# Mutations in a minibinder against Alphabaculovirus dUTP diphosphatase

The target was the dUTP diphosphatase of an Alphabaculovirus.

Target sequence: MTIKMNTLKFTKSPNGYTPRMATAGAAGYDLYTPVDFIIKPGRQIIIDTEVSIQLPEGTYAQIASRSGNAVKYEVVVLAGVIDNDYRGSIKVLLRNLGKKNRQFQRGDRIAQLIINNYYKFSWEQVDELCDTDRGEQGFGSTGQ

Starting minibinder sequence: GFYDYEDVEAEFIRYIKNEPDEFLKKLEEADMSERARKRLIKKAKKAIKDYKKAKKKGLSEEELDKFLQDALLEILAGGASQDFIDFMLSLAQ

Structure prediction before any mutation:
Amino acid sequence: MTIKMNTLKFTKSPNGYTPRMATAGAAGYDLYTPVDFIIKPGRQIIIDTEVSIQLPEGTYAQIASRSGNAVKYEVVVLAGVIDNDYRGSIKVLLRNLGKKNRQFQRGDRIAQLIINNYYKFSWEQVDELCDTDRGEQGFGSTGQ
Amino acid sequence: GFYDYEDVEAEFIRYIKNEPDEFLKKLEEADMSERARKRLIKKAKKAIKDYKKAKKKGLSEEELDKFLQDALLEILAGGASQDFIDFMLSLAQ
Repeated sequence: MTIKMNTLKFTKSPNGYTPRMATAGAAGYDLYTPVDFIIKPGRQIIIDTEVSIQLPEGTYAQIASRSGNAVKYEVVVLAGVIDNDYRGSIKVLLRNLGKKNRQFQRGDRIAQLIINNYYKFSWEQVDELCDTDRGEQGFGSTGQ
Repeated sequence: GFYDYEDVEAEFIRYIKNEPDEFLKKLEEADMSERARKRLIKKAKKAIKDYKKAKKKGLSEEELDKFLQDALLEILAGGASQDFIDFMLSLAQ
């Protein structure tokens, strides 16, 4: 039997919510709060999503702010790297940058989870970079 | 559940100011991968070293608290941050 797609193994408590892609083609998966909470102005809170994941080899995850929360409610994510070998429940650190209390209810989306491949590079210093022209140049076939 | 960040922050400040060796010992013993542990011990040692420098320079207690608040956020911004949150929550119980 051939495994067709990348799969992401996860566990959750009964109160946790399965992360879901917000829209087709979106870069991230929504993370939900399993509890009601309020963040006072200038304060920070740690939310335990009660979801744990097993990241595929060669990947890591990043917890990112949802743009709607950041723009409309002035709530952002402060901490966000999930290492490949982390198996604990995902914690989201939120900060209220605004001047009003911000209330969230159980089942609200509080962050997004982005799963990335990573590549390692050695760095090569050069005197100039290649031209991006569309084939009409970059050609000195000078034979140096 | 949820956790008040101020409780985590207060416990971090208390340990770095008063019991830095015990903090490192507890971190060495914490349940996490060896990779995460080594990274976090390095970061914690840096925070302790930098705090001692700031104190020697004569910063006020308020300035030292702010310094440690910033140091905590720097640790949380990087790798192994999830392991560090778990560790700090275990101390704040």

All structures were modelled, and all effects on binding were predicted from them rather than measured.

Trial 1. The first mutations to consider, F2I/Q82N/D83N, were predicted to leave binding about the same. The binder's I2 still lay against target V35, F37 and I45, and its N82 retained the glutamine's contacts. Neutralising binder D83 removed a negative charge near the target's own D83, but the set brought no net benefit and was not kept.

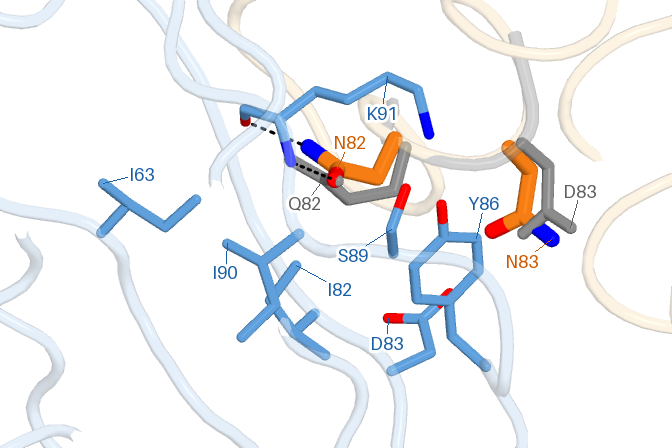
Q82N/D83N near target I82, D83, Y86 and K91, with old side chains in gray, new ones in orange and target residues in blue. Each close-up shows one of several predicted models, with close polar atoms joined by dashes; the text follows the consensus of the predictions, so the two can differ.

Trial 2. The change was G1F/Y3F/S81D, and the binder's predicted hold on the target became far looser. Both phenylalanines preserved the existing backbone hydrogen bonds. Binder D81 bonded to the backbone of target G80 instead of V81, and binder A80 lost its bond to target D83. Disturbance of this region may have been costly, although the loss of the binder's Y3 hydroxyl could not be excluded.

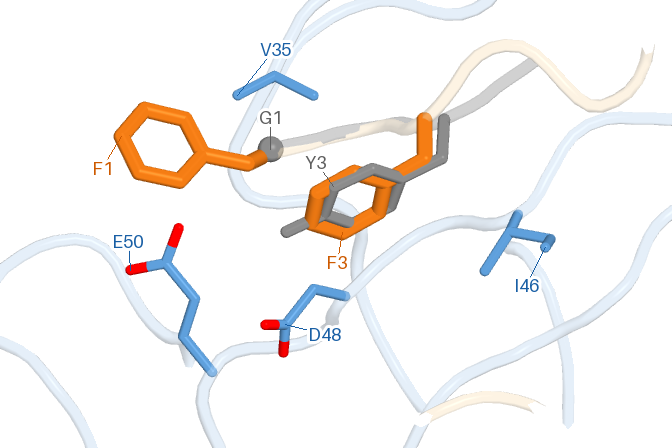
G1F/Y3F with target V35, I46, D48 and E50.

Trial 3. Y3F/A80G/Q82R made the design bind far worse in the prediction. In helix 5, binder R82 reached the backbone of target A79 but gave up the glutamine's packing against target I82 and K91. Arginine may have been too long for this site, or glycine may have made the preceding loop too flexible. Y3F again retained its contacts, and its contribution remained unresolved.

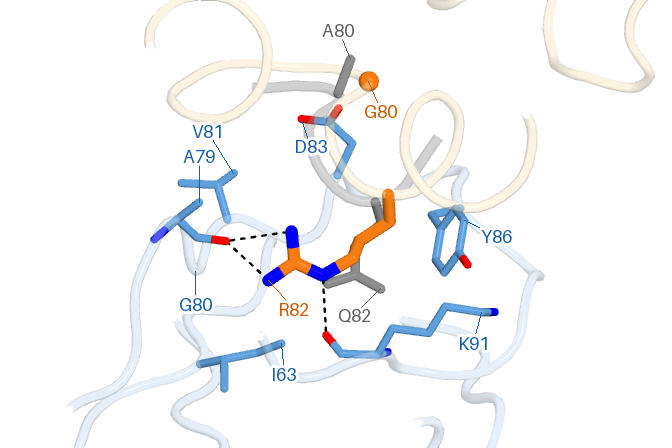
A80G/Q82R with target A79, D83, Y86 and K91.

Trial 4. Next came F2Y/A77L/L89R, which was predicted to hurt binding. Binder Y2 exchanged target V35 and F37 for I47. Two previously marginal binder positions became engaged, L77 against target L78 and A79, and R89 in a salt bridge with target D48. These contacts did not explain the decline, and the starting design remained the best so far.

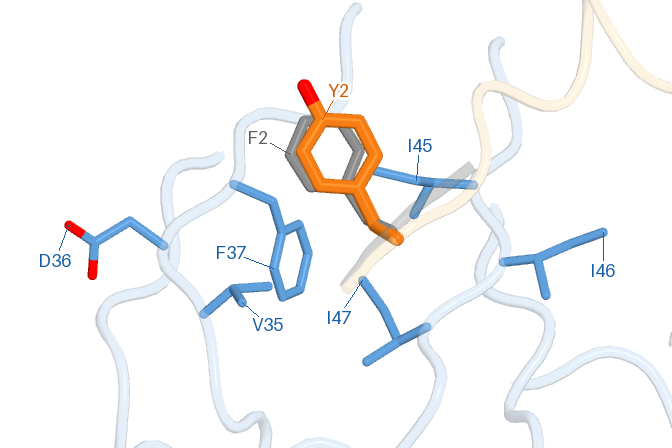
F2Y with target V35, F37, I45 and I47.

Trial 5. With the change Q82A/D83Y, the computed hold on the target tightened. Binder A82 lost the glutamine's contacts with target K91 but formed a backbone hydrogen bond with target V81. Binder Y83 replaced a like-charge pairing with packing against target D83 and Y86, and hydrogen-bonded to the backbone and side chain of target D85. A neutral ring tipped with a hydroxyl plausibly suited this acidic, aromatic loop. Both mutations were carried forward.

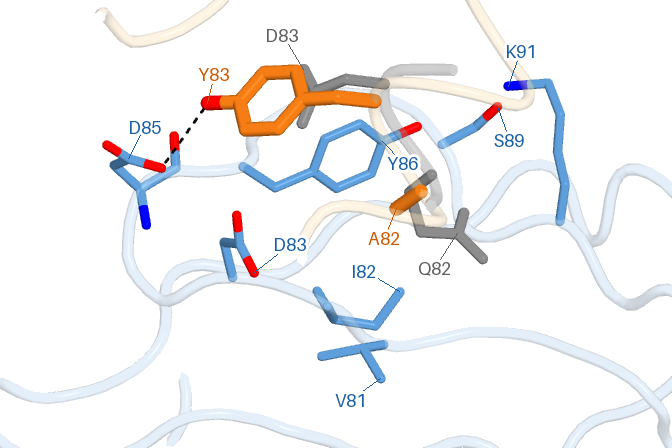
Q82A/D83Y with target V81, D83, D85, Y86 and K91.

Trial 6. Y3W/E6D/Y83S was predicted to make the binder bind worse than the best design so far. Binder W3 extended its packing to target D48 and K91, and binder D6 kept the salt bridge to target R43 but no longer lay against it. Binder S83 only grazed target Y86, so losing the tyrosine's interactions was a likely contributor.

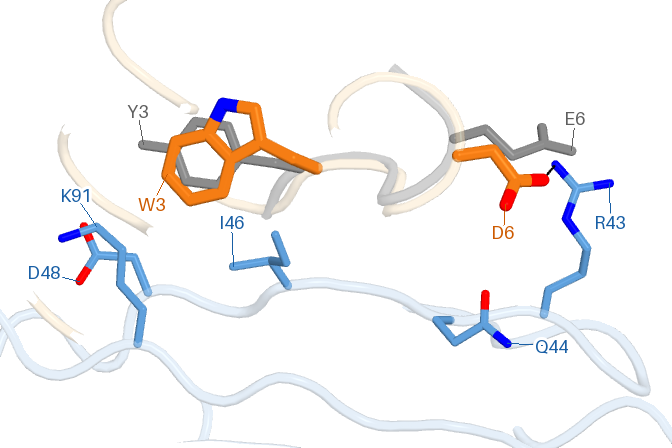
Y3W/E6D with target R43, I46, D48 and K91.

Trial 7. The pair K52E/Y83S was expected to hurt binding. Binder position 52, in helix 3, made no lasting contact with the target as either lysine or glutamate. Serine at binder position 83 again forfeited the ring's packing and the hydrogen bonds to target D85. This pointed more directly to the tyrosine, although an indirect effect of the charge reversal remained possible.

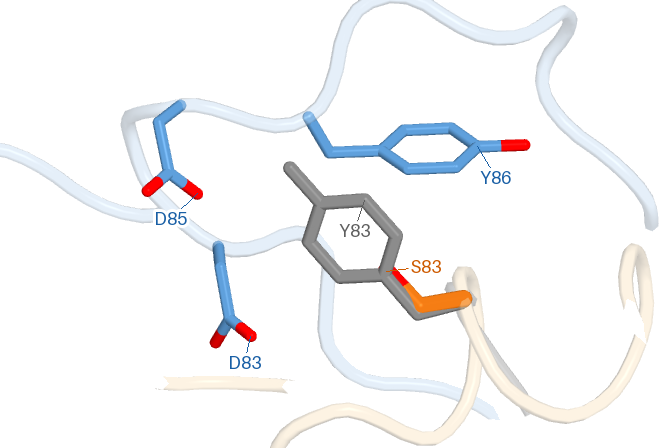
Y83S with target D83, D85 and Y86.

Trial 8. The change was A80V/Y83R, and its modelled effect was a far looser hold. Binder R83 formed a salt bridge with target D85, but V80 in the binder's loop lost the backbone bond to target D83. Binder A82 also parted from target V81 and I82, and binder S33 from target D85. The branched valine may have displaced the loop, at a cost that charge complementarity did not repay.

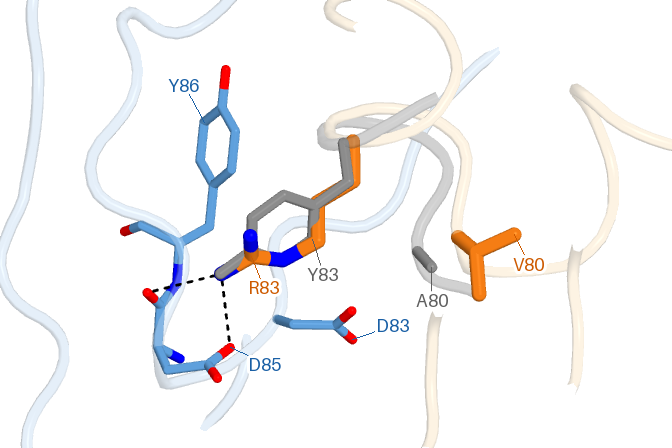
A80V/Y83R with target D83, D85 and Y86.

Trial 9. L73E/A82V/Y83W made predicted binding far worse. In helix 4, binder E73 lost the leucine's light contact with target L78, L93 and R95, while binder V82 lacked the backbone bond to target V81. Binder W83 rested against target D85 and Y86 without the tyrosine's hydrogen bonds, and binder A80 lost its bond to target D83. Aromatic bulk may have been no substitute for the hydroxyl, but the mutations could not be separated.

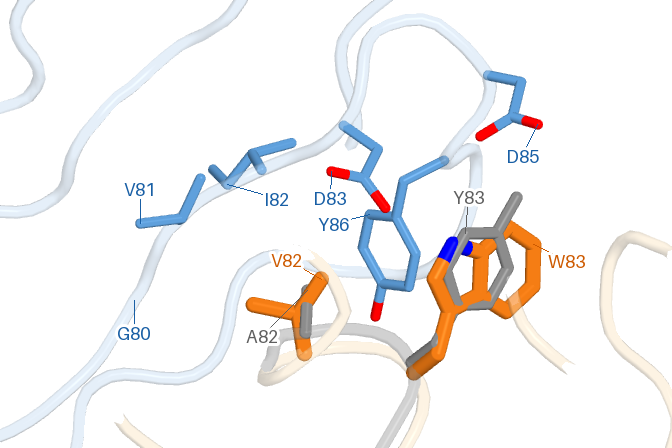
A82V/Y83W with target V81, I82, D85 and Y86.

Trial 10. The next set, F2Y/A77G/S81I, was predicted to hurt binding greatly. Binder Y2 added contact with target F37, whereas binder G77 no longer reached target L78. Binder I81 packed against target A79 and V81 in place of the serine's hydrogen bond, and binder A82 disengaged from target V81 and I82. Glycine may have weakened helix 4, or the branched isoleucine may have fitted poorly at the start of helix 5.

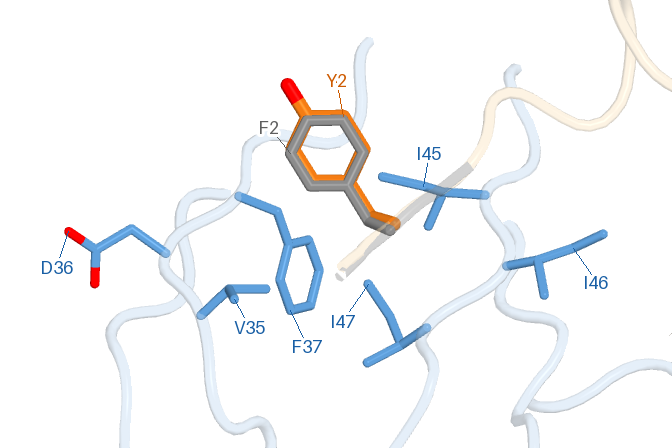
F2Y with target V35, F37, I45 and I47.

Trial 11. After the change G1F/S81Y, the predicted hold was neither appreciably tighter nor looser. Binder F1 kept the bonds to target D48 and E50, which needed only its backbone. Binder Y81 lost the serine's bond but spread across target A79, G80, V81 and K91 and bonded to the K91 backbone. This perhaps offset the separation of binder A82 from target V81 and I82. Neither mutation was kept.

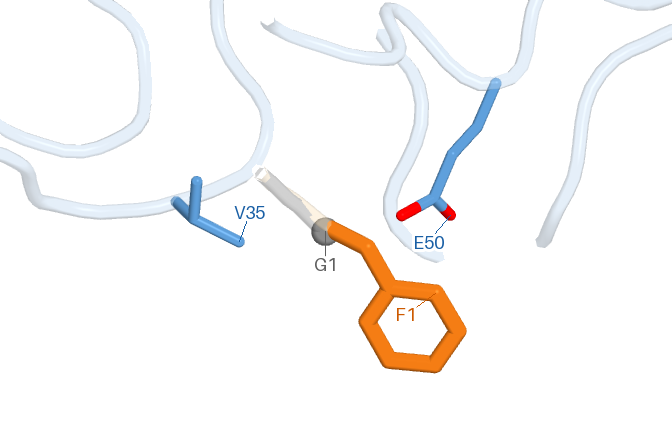
G1F with target V35 and E50.

Trial 12. V8F/A82G was computed to make the design bind far worse. Binder F8, in helix 1, made fuller contact with target I46. Binder G82, however, retained only a glancing contact with target Y86, and the binder's S81 and L89 lost their contacts with target V81 and K91, respectively. The alanine's methyl group probably mattered both for packing and for steadying helix 5, though V8F may have shared in the loss.

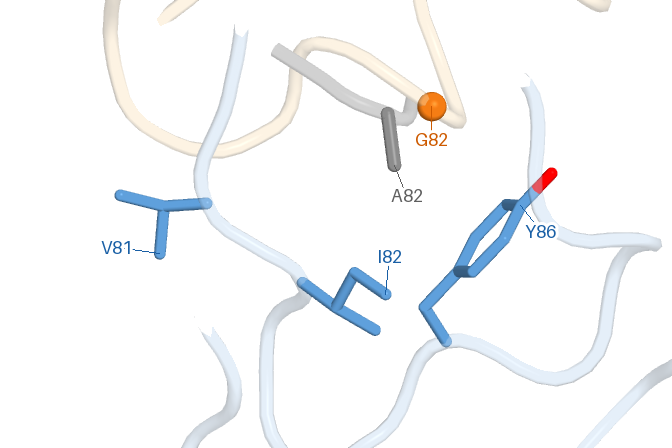
A82G with target V81, I82 and Y86.

Trial 13. The combination F2Y/D4E/A82Q was not expected to change binding much. Binder Y2 added packing against target V35 and F37, and binder E4 only brushed target R43 and Q44. The restored binder Q82 traded the backbone bond to target V81 for contacts with target K91. The set was not kept, but its tolerance of glutamine suggested that the gain in trial 5 came mainly from D83Y.

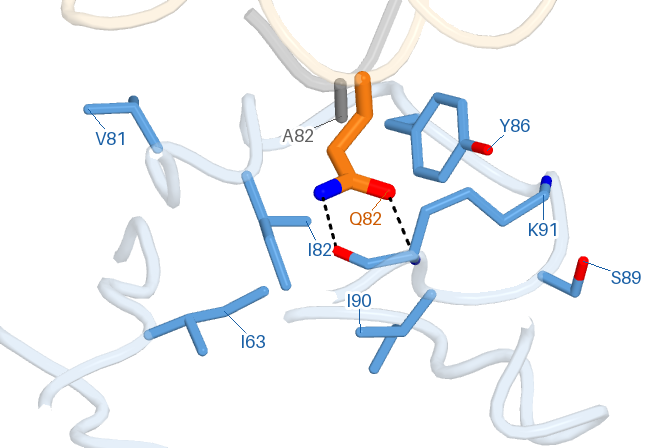
A82Q with target V81, I82, Y86 and K91.

Trial 14. The change was D4E/A80S/A82N, and the modelled hold stayed about the same. Binder E4 made no stable contact. Binder S80 kept its backbone bond to target D83 and added one through its hydroxyl, while binder N82 stayed against target I82 and Y86 without bonding to V81. Compact polar residues thus seemed acceptable at both positions, and the design from trial 5 remained the best so far.

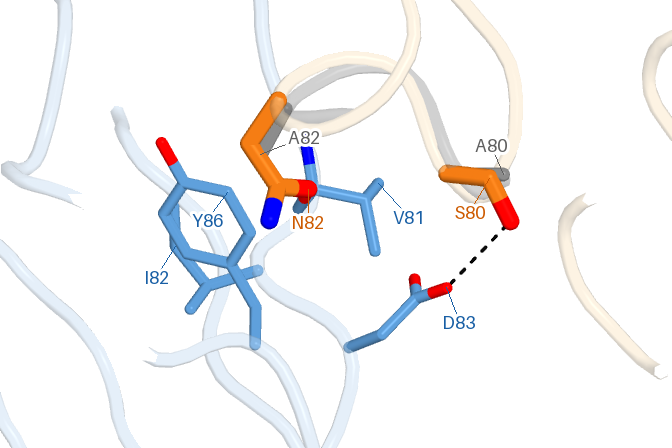
A80S/A82N with target V81, I82, D83 and Y86.

Trial 15. F2G/A77R/S81G made the design bind better in the prediction. Where alanine had scarcely reached target L78, binder R77 lay along target L78 and A79 and hydrogen-bonded to the L78 backbone. The binder's G2 gave up firm packing on target I45, and its G81 lost the bond to target V81. Binder A82 also left target V81 and I82, but binder L73, Y83 and L89 gained packing on target L78, D85 and I46, respectively. Arginine's long aliphatic stem and polar tip offered a plausible explanation, although the glycines may have let the interface resettle. All three mutations were carried forward.

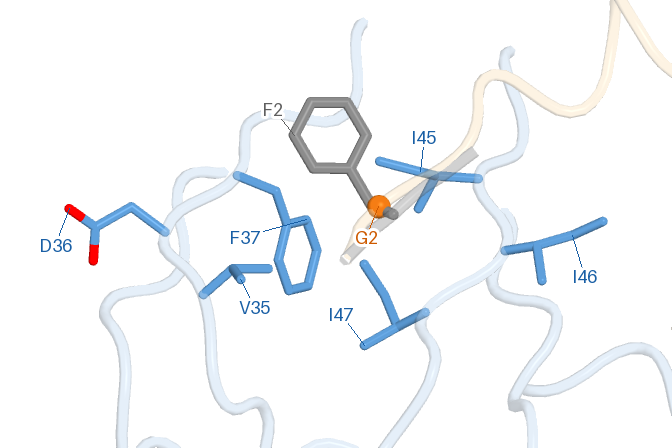
F2G with target V35, I45, I46 and I47.

Trial 16. E6F/E28R/Y83S was predicted to hurt binding severely. Binder F6 exchanged the salt bridge with target R43 for packing on target I46, and binder G1 and Y3 lost their backbone bonds to target D48 and I46. Binder S83 again lacked the bonds to target D85, while binder position 28 had no stable contact before or after. Weakening two separate parts of the interface probably explained the size of the loss.

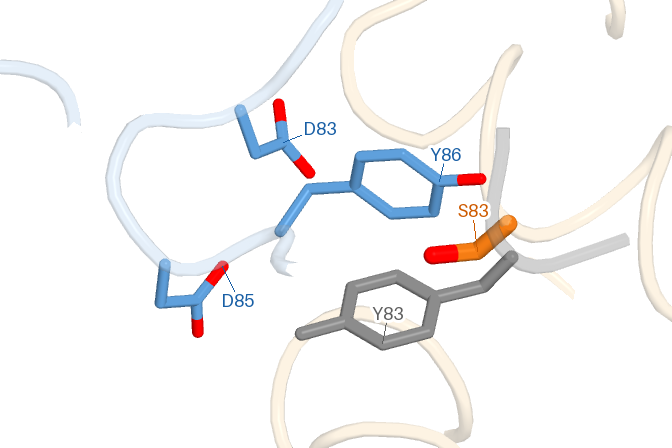
Y83S with target D83, D85 and Y86.

The best design overall came from trial 15 and carried F2G/A77R/S81G/Q82A/D83Y. It was predicted to bind far better than the starting design, and its interface was modelled with confidence.

Final sequence: GGYDYEDVEAEFIRYIKNEPDEFLKKLEEADMSERARKRLIKKAKKAIKDYKKAKKKGLSEEELDKFLQDALLEILRGGAGAYFIDFMLSLAQ

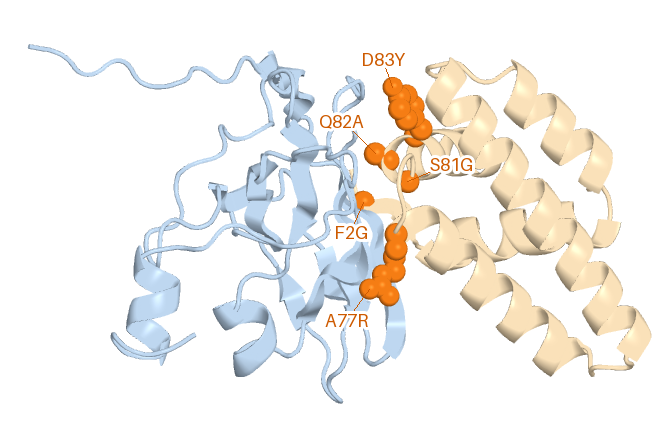
The final complex, with the target in pale blue, the binder in pale orange and side chains that differ from the start as orange spheres.

The predictions favoured a binder that engaged both the target's strand from R43 to D48 and its loop around D85 and Y86. Along the strand, binder G1, Y3 and Y5 paired through their backbones with target D48, I46 and Q44, while the acidic binder D4 and E6 met target R43. At the loop, the best-supported preference was for tyrosine at binder position 83, which supplied a ring for target Y86 and hydrogen bonds for target D85. Binder R35 complemented target D83 and D85, binder D86 paired with target K91, and the hydrophobic binder I85 and L89 covered target I46 and K91. The predictions also favoured alanine or serine at binder position 80, and alanine, asparagine or glutamine at 82. Less certainly, they favoured binder L73 and R77 against target L78.

The clearest substitution to avoid was serine at binder position 83. Arginine or tryptophan there, glycine or valine at 80, aspartate or isoleucine at 81, glycine, valine or arginine at 82, and replacements of binder Y3 or E6 appeared only in designs with weaker predicted binding, although always alongside other mutations. An added salt bridge or a larger hydrophobic side chain was not, by itself, a reliable route to a better prediction.